Interviewer: The target is a Mycoplasmatota protein with a ribosomal protein eL8/eL30/eS12/Gadd45 domain: MKNKENILNVLGLSYRARKLVTGYDPVLRVLRANKVDLVFIASDASDRTKDTFSKKCFFYNVPVNYSFNCDELSNSLGKKLVKIVAVCDKGFYSVINKLIEVN

The starting antibody Fv is: VH: EVQLQQSGPELEKPGASVKISCMASGYTSRPASNNWVKQSNGKSLEWIGNINQNNFRTRYNQKFKDKATLTVDKSSSTAYMQLKSLTSEDSAVYYCARFSFDDDTEDHDVYWGQGTSVTVSS VL: DIVMTQSPATLSVTPGDRVSLSCRASQSILSFLHWYQQKSHESPRLLIKYGKSSGIPSRFSGSGSGSDFTLSINSVEPEDVGVYYCQNIWTLPYTFGSGTKLEIK

Computed backbone of the complex, before any changes:
Amino acid sequence: MKNKENILNVLGLSYRARKLVTGYDPVLRVLRANKVDLVFIASDASDRTKDTFSKKCFFYNVPVNYSFNCDELSNSLGKKLVKIVAVCDKGFYSVINKLIEVN
Amino acid sequence: EVQLQQSGPELEKPGASVKISCMASGYTSRPASNNWVKQSNGKSLEWIGNINQNNFRTRYNQKFKDKATLTVDKSSSTAYMQLKSLTSEDSAVYYCARFSFDDDTEDHDVYWGQGTSVTVSS
Amino acid sequence: DIVMTQSPATLSVTPGDRVSLSCRASQSILSFLHWYQQKSHESPRLLIKYGKSSGIPSRFSGSGSGSDFTLSINSVEPEDVGVYYCQNIWTLPYTFGSGTKLEIK
């Protein structure tokens, strides 16, 4: 097993700490405001969603992770139909990034 | 509509450092990222990294992480790349490429500098 | 790293020919590919954005998605001589292909 469960657990903690933004329009808004440290795009998101958010992240030099599907992201946050997650905290980003790099 | 002017040719000895500049003029008010590309022997292109002029975030090709350092001076619209610990393998033409973004249309333009030749003597 | 494989390495044509240049990514990059033209003694210039657009001039067009991309030149002109590169802009590092050299017979 890679660090997938640990990453999802940190996302859950980040969400409860109000350091995540989810949803199409809210994530676009925080990206434009330069408040995002990392974006997760669900592996099974539509091509249009992947296209839009990958272009924005490319433009803003925001790291993107595609390793989790909608169910995994949604369950980690206790929500439904979560396809886009923005991490808006450098501390949580640092923890998550270390887990990704060990992988 | 944007023009990029790079600093002139460099001749250096092994072990030295060089700092290449890339100054933008014209319509530079749009959000942008500055990309750096190495061209060896007039053929192969290698992406070195980029720096976003709005949030100053950098991205590096792992191959160049310990070789290149990217910075910007927003007040002068100038991007910089420093190459350290030069070897003969660093002899190449180095380009800056500015990705100028239109957030409304999700479109962009790419402007290239004229290139900077770096020669490392043996 | 994503490997970008371009073929042919060299393409010799007659003005007026319709030609196609291939770029293949080692994994899917959706439509996140740019095409560049580099003429002799010049810097590259962006020709096609995101794999699927008309270039400037309009005789240049791009097609494909996923891992297989094509740059088409509807009617080659002598000024089109140069090297054509594709670039992955999907994931780091944003690798280039090795180029296709277009020359006139």

How does it sit?

Designer: Numbering runs sequentially along each chain. Heavy CDR-H2 hydrogen-bonds to the target's N61 and nearby backbone. CDR-H3 and the light chain cover the target helix carrying K55, K56, F58 and F59. Structures and outcomes alike are computed, with no lab measurement behind them.

Interviewer: Taking this design as the reference, would light Y94M make the complex more or less stable?

Designer: Less stable, by prediction. Methionine still touches the target's F58 from CDR-L3, but heavy F101 loses that ring. A flexible chain may support this aromatic cluster less well than tyrosine.

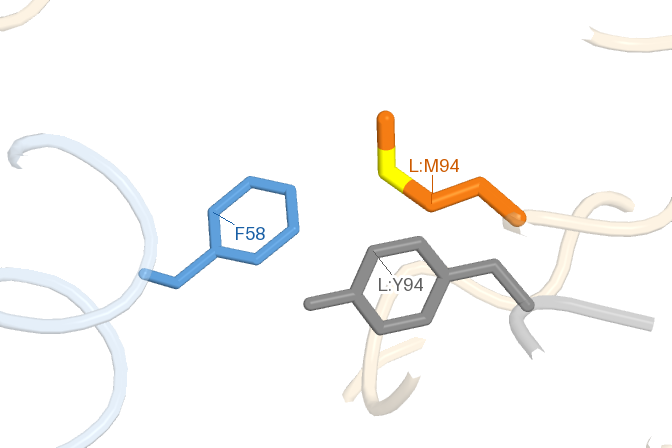
Light Y94M beside target F58, with the old side chain gray, the new orange and the target blue. Only one of the repeated predictions is pictured each time, with dashes for its possible hydrogen bonds; some don't hold up in repeat predictions, and the text doesn't count them.

Interviewer: Is heavy R57T+R59T with light F32D predicted to bind better?

Designer: No, far worse, with no reliable pose. In the reference, both arginines hydrogen-bond to target backbone, heavy R57 pairs with target D37, and light F32 lies against the helix. Threonines probably lack the reach, though the substitutions can't be judged separately.

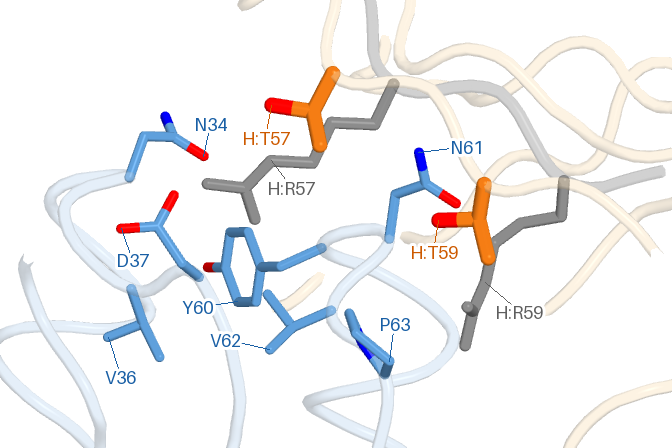
Heavy R57T+R59T near target V36, D37, N61 and P63.

Interviewer: Quick check on heavy P31E: gain, loss or wash?

Designer: A predicted loss. This CDR-H1 position still meets the target's F59, but heavy F101 loses target F58. Proline's rigid, nonpolar ring may suit an aromatic neighbor better than a charge does.

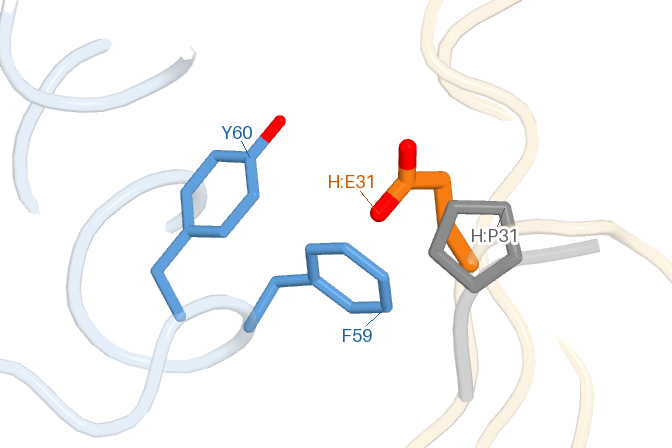
Heavy P31E beside target F59 and Y60.

Interviewer: What would heavy I51W+R57H with light L30I do to stability?

Designer: Lower it sharply, the prediction says, leaving no trustworthy pose. Heavy I51 only grazes target N61, light L30 rests on target K50, and heavy R57 supplies the salt bridge to target D37. Histidine may be a poor stand-in there, but the cause isn't isolated.

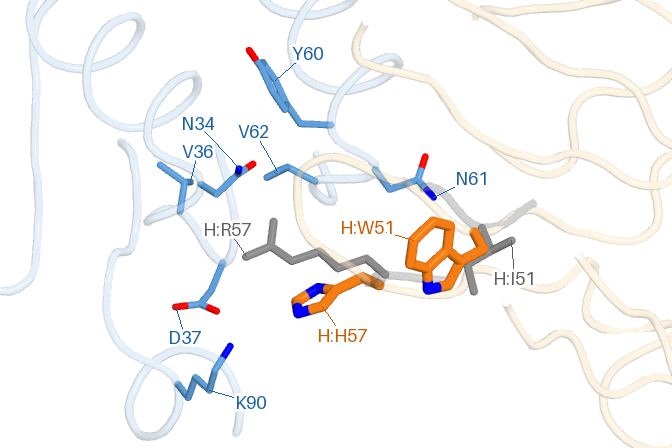
Heavy R57H+I51W, laid onto the earlier pose, near target V36, D37 and N61.

Interviewer: Does heavy N52Y+D103E+H108V make a better binder?

Designer: Yes, predicted better, and it becomes the reference. Heavy Y52 keeps asparagine's contacts with the target's F59 backbone and N61, and adds packing on Y60. Heavy E103 gives up aspartate's bonds to target K56, while heavy V108 just brushes target F58. Heavy Q62, in the framework, now reaches target E101. The larger ring plausibly helps, but the credit belongs to all three together.

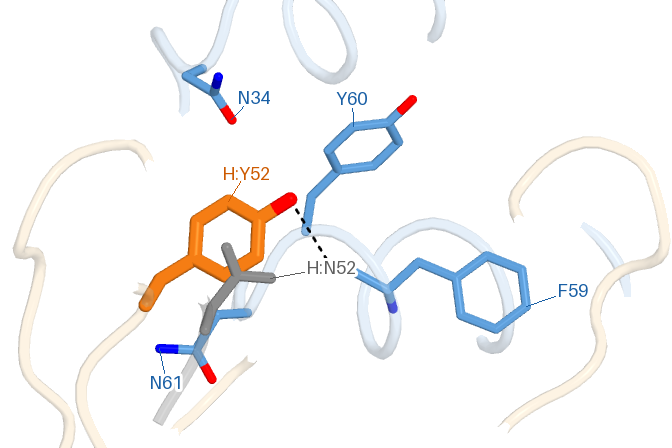
Heavy N52Y among target F59, Y60 and N61.

Interviewer: Light T91I: gain, loss or wash?

Designer: A computed loss. Both side chains sit against the target's Y66, and light S31 even gains a hydrogen bond to target D51. The contacts don't explain this one.

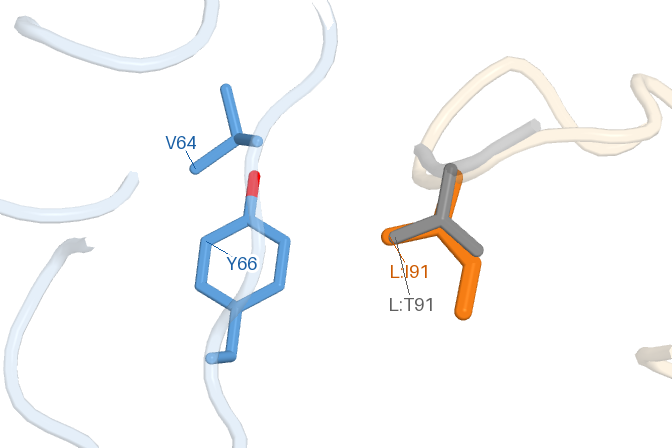
Light T91I near target V64 and Y66.

Interviewer: Would heavy F101I with light Y50V+Y94H steady the complex or unsettle it?

Designer: It is predicted to be much less stable, with no dependable pose. In the reference, heavy F101 covers target F58 and F59, light Y50 covers K55, and light Y94 also meets F58. Shrinking all three may remove too much packing.

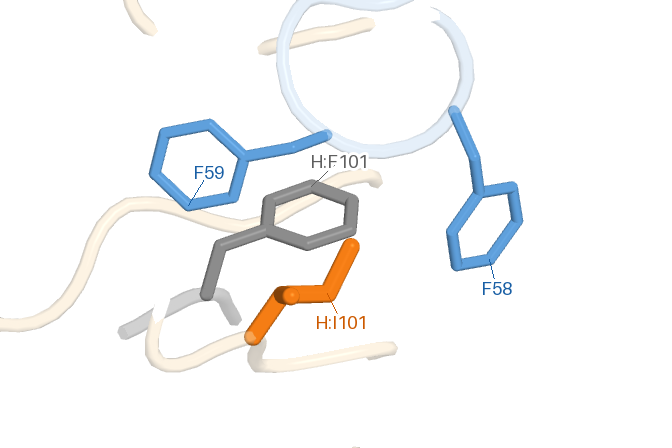
Heavy F101I beside target F58 and F59.

Interviewer: Is light F32W expected to improve binding?

Designer: No, to worsen it. Tryptophan keeps phenylalanine's packing on target D51, S54 and K55, reaches F58 and hydrogen-bonds to D51. But heavy R59 loses the target's D37 backbone, and heavy Q62 loses E101. The bigger CDR-L1 ring may shift the whole antibody.

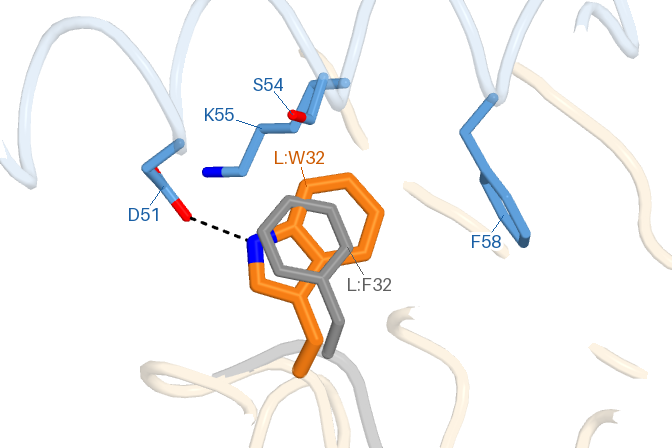
Light F32W against target D51, S54, K55 and F58.

Interviewer: Where does heavy Y52F+F99Y with light F32E land?

Designer: At a large predicted loss. Heavy F52 no longer hydrogen-bonds to the target's F59 backbone, while heavy Y99 stays on F58. Light E32 bonds to target S54 but leaves K55 and puts a negative charge near D51. Repulsion and the missing backbone bond may both contribute.

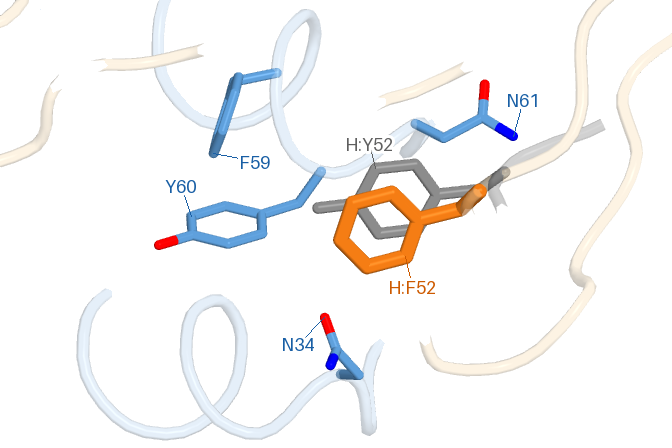
Heavy Y52F near target N34, F59, Y60 and N61.

Interviewer: With heavy R57F+R59T and light F32W, does stability rise or fall?

Designer: It falls steeply in the prediction. The arginines' hydrogen bonds to the target's backbone at N34, V36 and D37 give way to glancing contacts. Light W32 again bonds to target D51, and heavy Q62 again loses E101. The tryptophan alone costs less, which suggests the arginine replacements add to the damage.

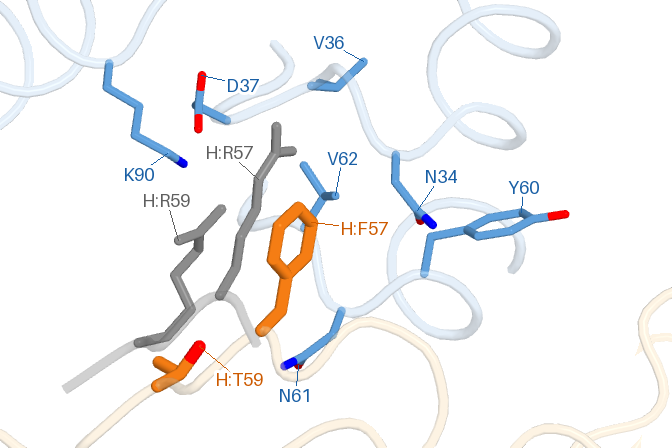
Heavy R57F+R59T near target N34, V36, D37 and N61.

Interviewer: Would heavy N50Y+D107R with light T91S bind better?

Designer: No, predicted worse. Heavy Y50 replaces asparagine's hydrogen bond to target N61 with a backbone bond and packing, but heavy Y52 loses its own bond to F59, perhaps through crowding. Light S91 drops threonine's contact with target Y66. Heavy position 107 has no lasting contact either way.

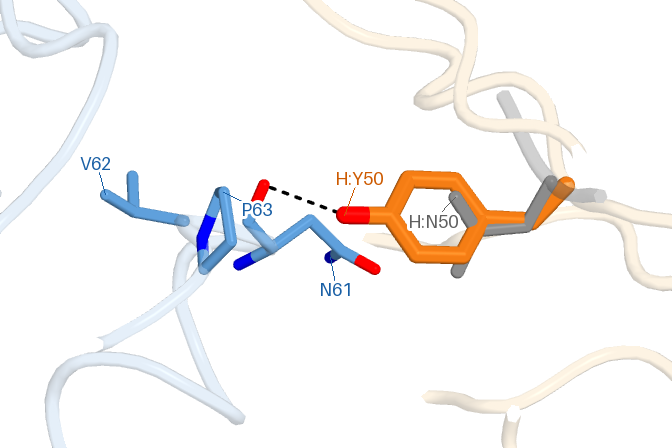
Heavy N50Y beside target N61, V62 and P63.

Interviewer: Gain, loss or wash for heavy F99I+E106S with light F32R?

Designer: A large computed loss. Heavy I99 stays on target F58, and heavy S106 trades packing on F59 for a hydrogen bond to K56. Light R32 pairs with target D51 but loses S54 and sits near the positive K55. With both charges present, this patch may favor a neutral ring.

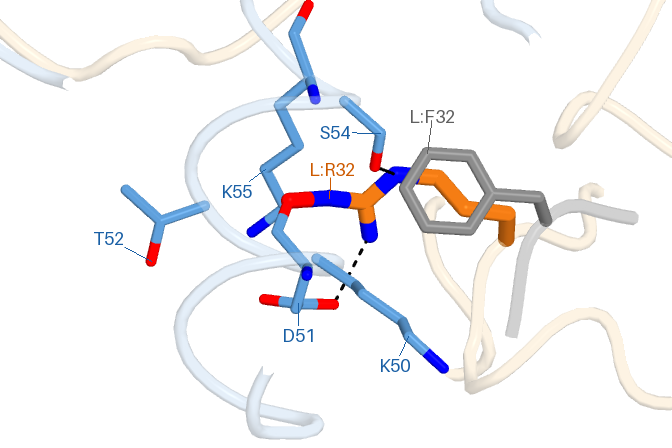
Light F32R near target D51, S54 and K55.

Interviewer: Is the complex more or less stable with light Y94W?

Designer: Less, as modelled. Tryptophan loses tyrosine's contact with target F58, and so does light I89, although heavy E103 gains a salt bridge to target R32. With methionine also worse, tyrosine's particular shape seems to matter.

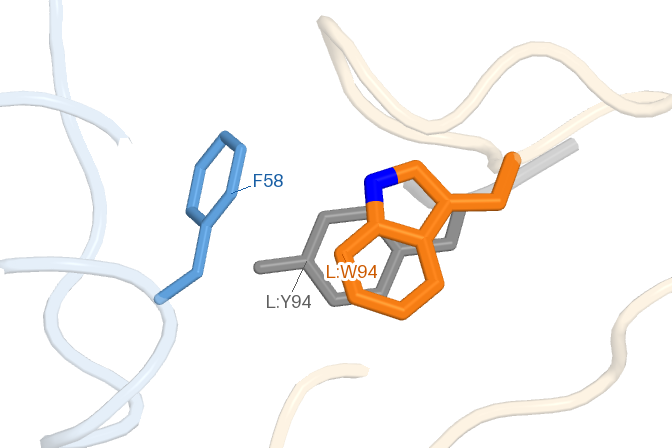
Light Y94W near target F58.

Interviewer: Is heavy F101P predicted to be the better binder?

Designer: Yes, and it becomes the reference. Proline keeps target F58 but gives up F59, and heavy F99 leaves F58. In return, heavy E103 forms a salt bridge with target R32, and heavy D104 forms one with K56. Proline restricts the backbone, so it may hold CDR-H3 where its acids can reach those charges.

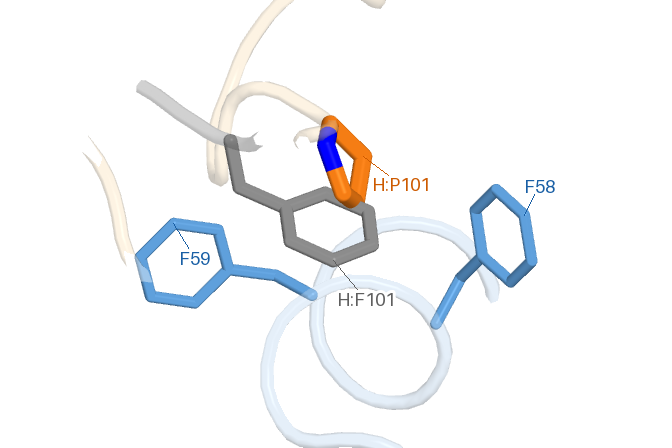
Heavy F101P beside target F58 and F59.

Interviewer: And heavy S33L: gain, loss or wash?

Designer: A predicted loss. Leucine presses on target N61, which serine only grazes. However, heavy Y52 loses its bond to the target's F59 backbone, and heavy E103 and D104 lose their salt bridges to K56. The extra bulk in CDR-H1 may displace neighboring loops.

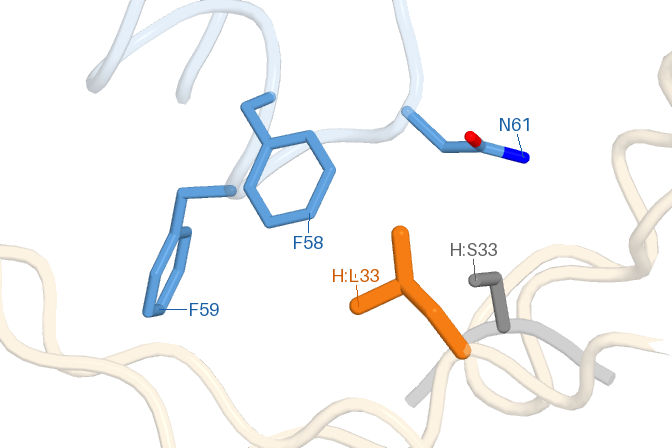
Heavy S33L near target F58, F59 and N61.

Interviewer: Which design is best overall?

Designer: The one carrying heavy N52Y+F101P+D103E+H108V. It is predicted to bind far better than the start, with moderate confidence in the interface: VH: EVQLQQSGPELEKPGASVKISCMASGYTSRPASNNWVKQSNGKSLEWIGNIYQNNFRTRYNQKFKDKATLTVDKSSSTAYMQLKSLTSEDSAVYYCARFSPDEDTEDVDVYWGQGTSVTVSS VL: DIVMTQSPATLSVTPGDRVSLSCRASQSILSFLHWYQQKSHESPRLLIKYGKSSGIPSRFSGSGSGSDFTLSINSVEPEDVGVYYCQNIWTLPYTFGSGTKLEIK

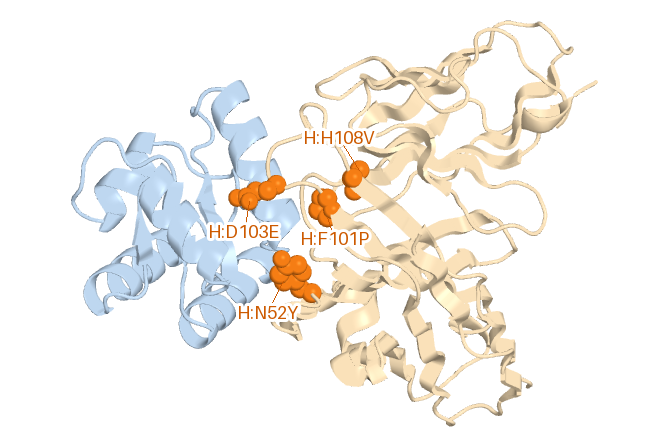
The final complex, with the target pale blue, the binder pale orange and changed side chains as orange spheres.

Interviewer: So what does this target want?

Designer: The predictions favor close, nonpolar packing around its F58 and F59, from light I89 and Y94 and prolines at heavy 31 and 101. They favor phenylalanine at light 32 over the target's D51, S54 and K55, and threonine at light 91 against Y66.

From target F59 to N61, they favor hydrogen bonding by heavy N50 and Y52, with long, basic side chains at heavy 57 and 59 reaching D37. The target's R32, K55 and K56 are met by acids at heavy 103, 104 and 106.

They disfavor extra bulk at heavy 33 or light 32 and 94. More tentatively, since these come only in combinations, they argue against charging light 32 or replacing the two arginines. A new local contact often comes at the price of others elsewhere.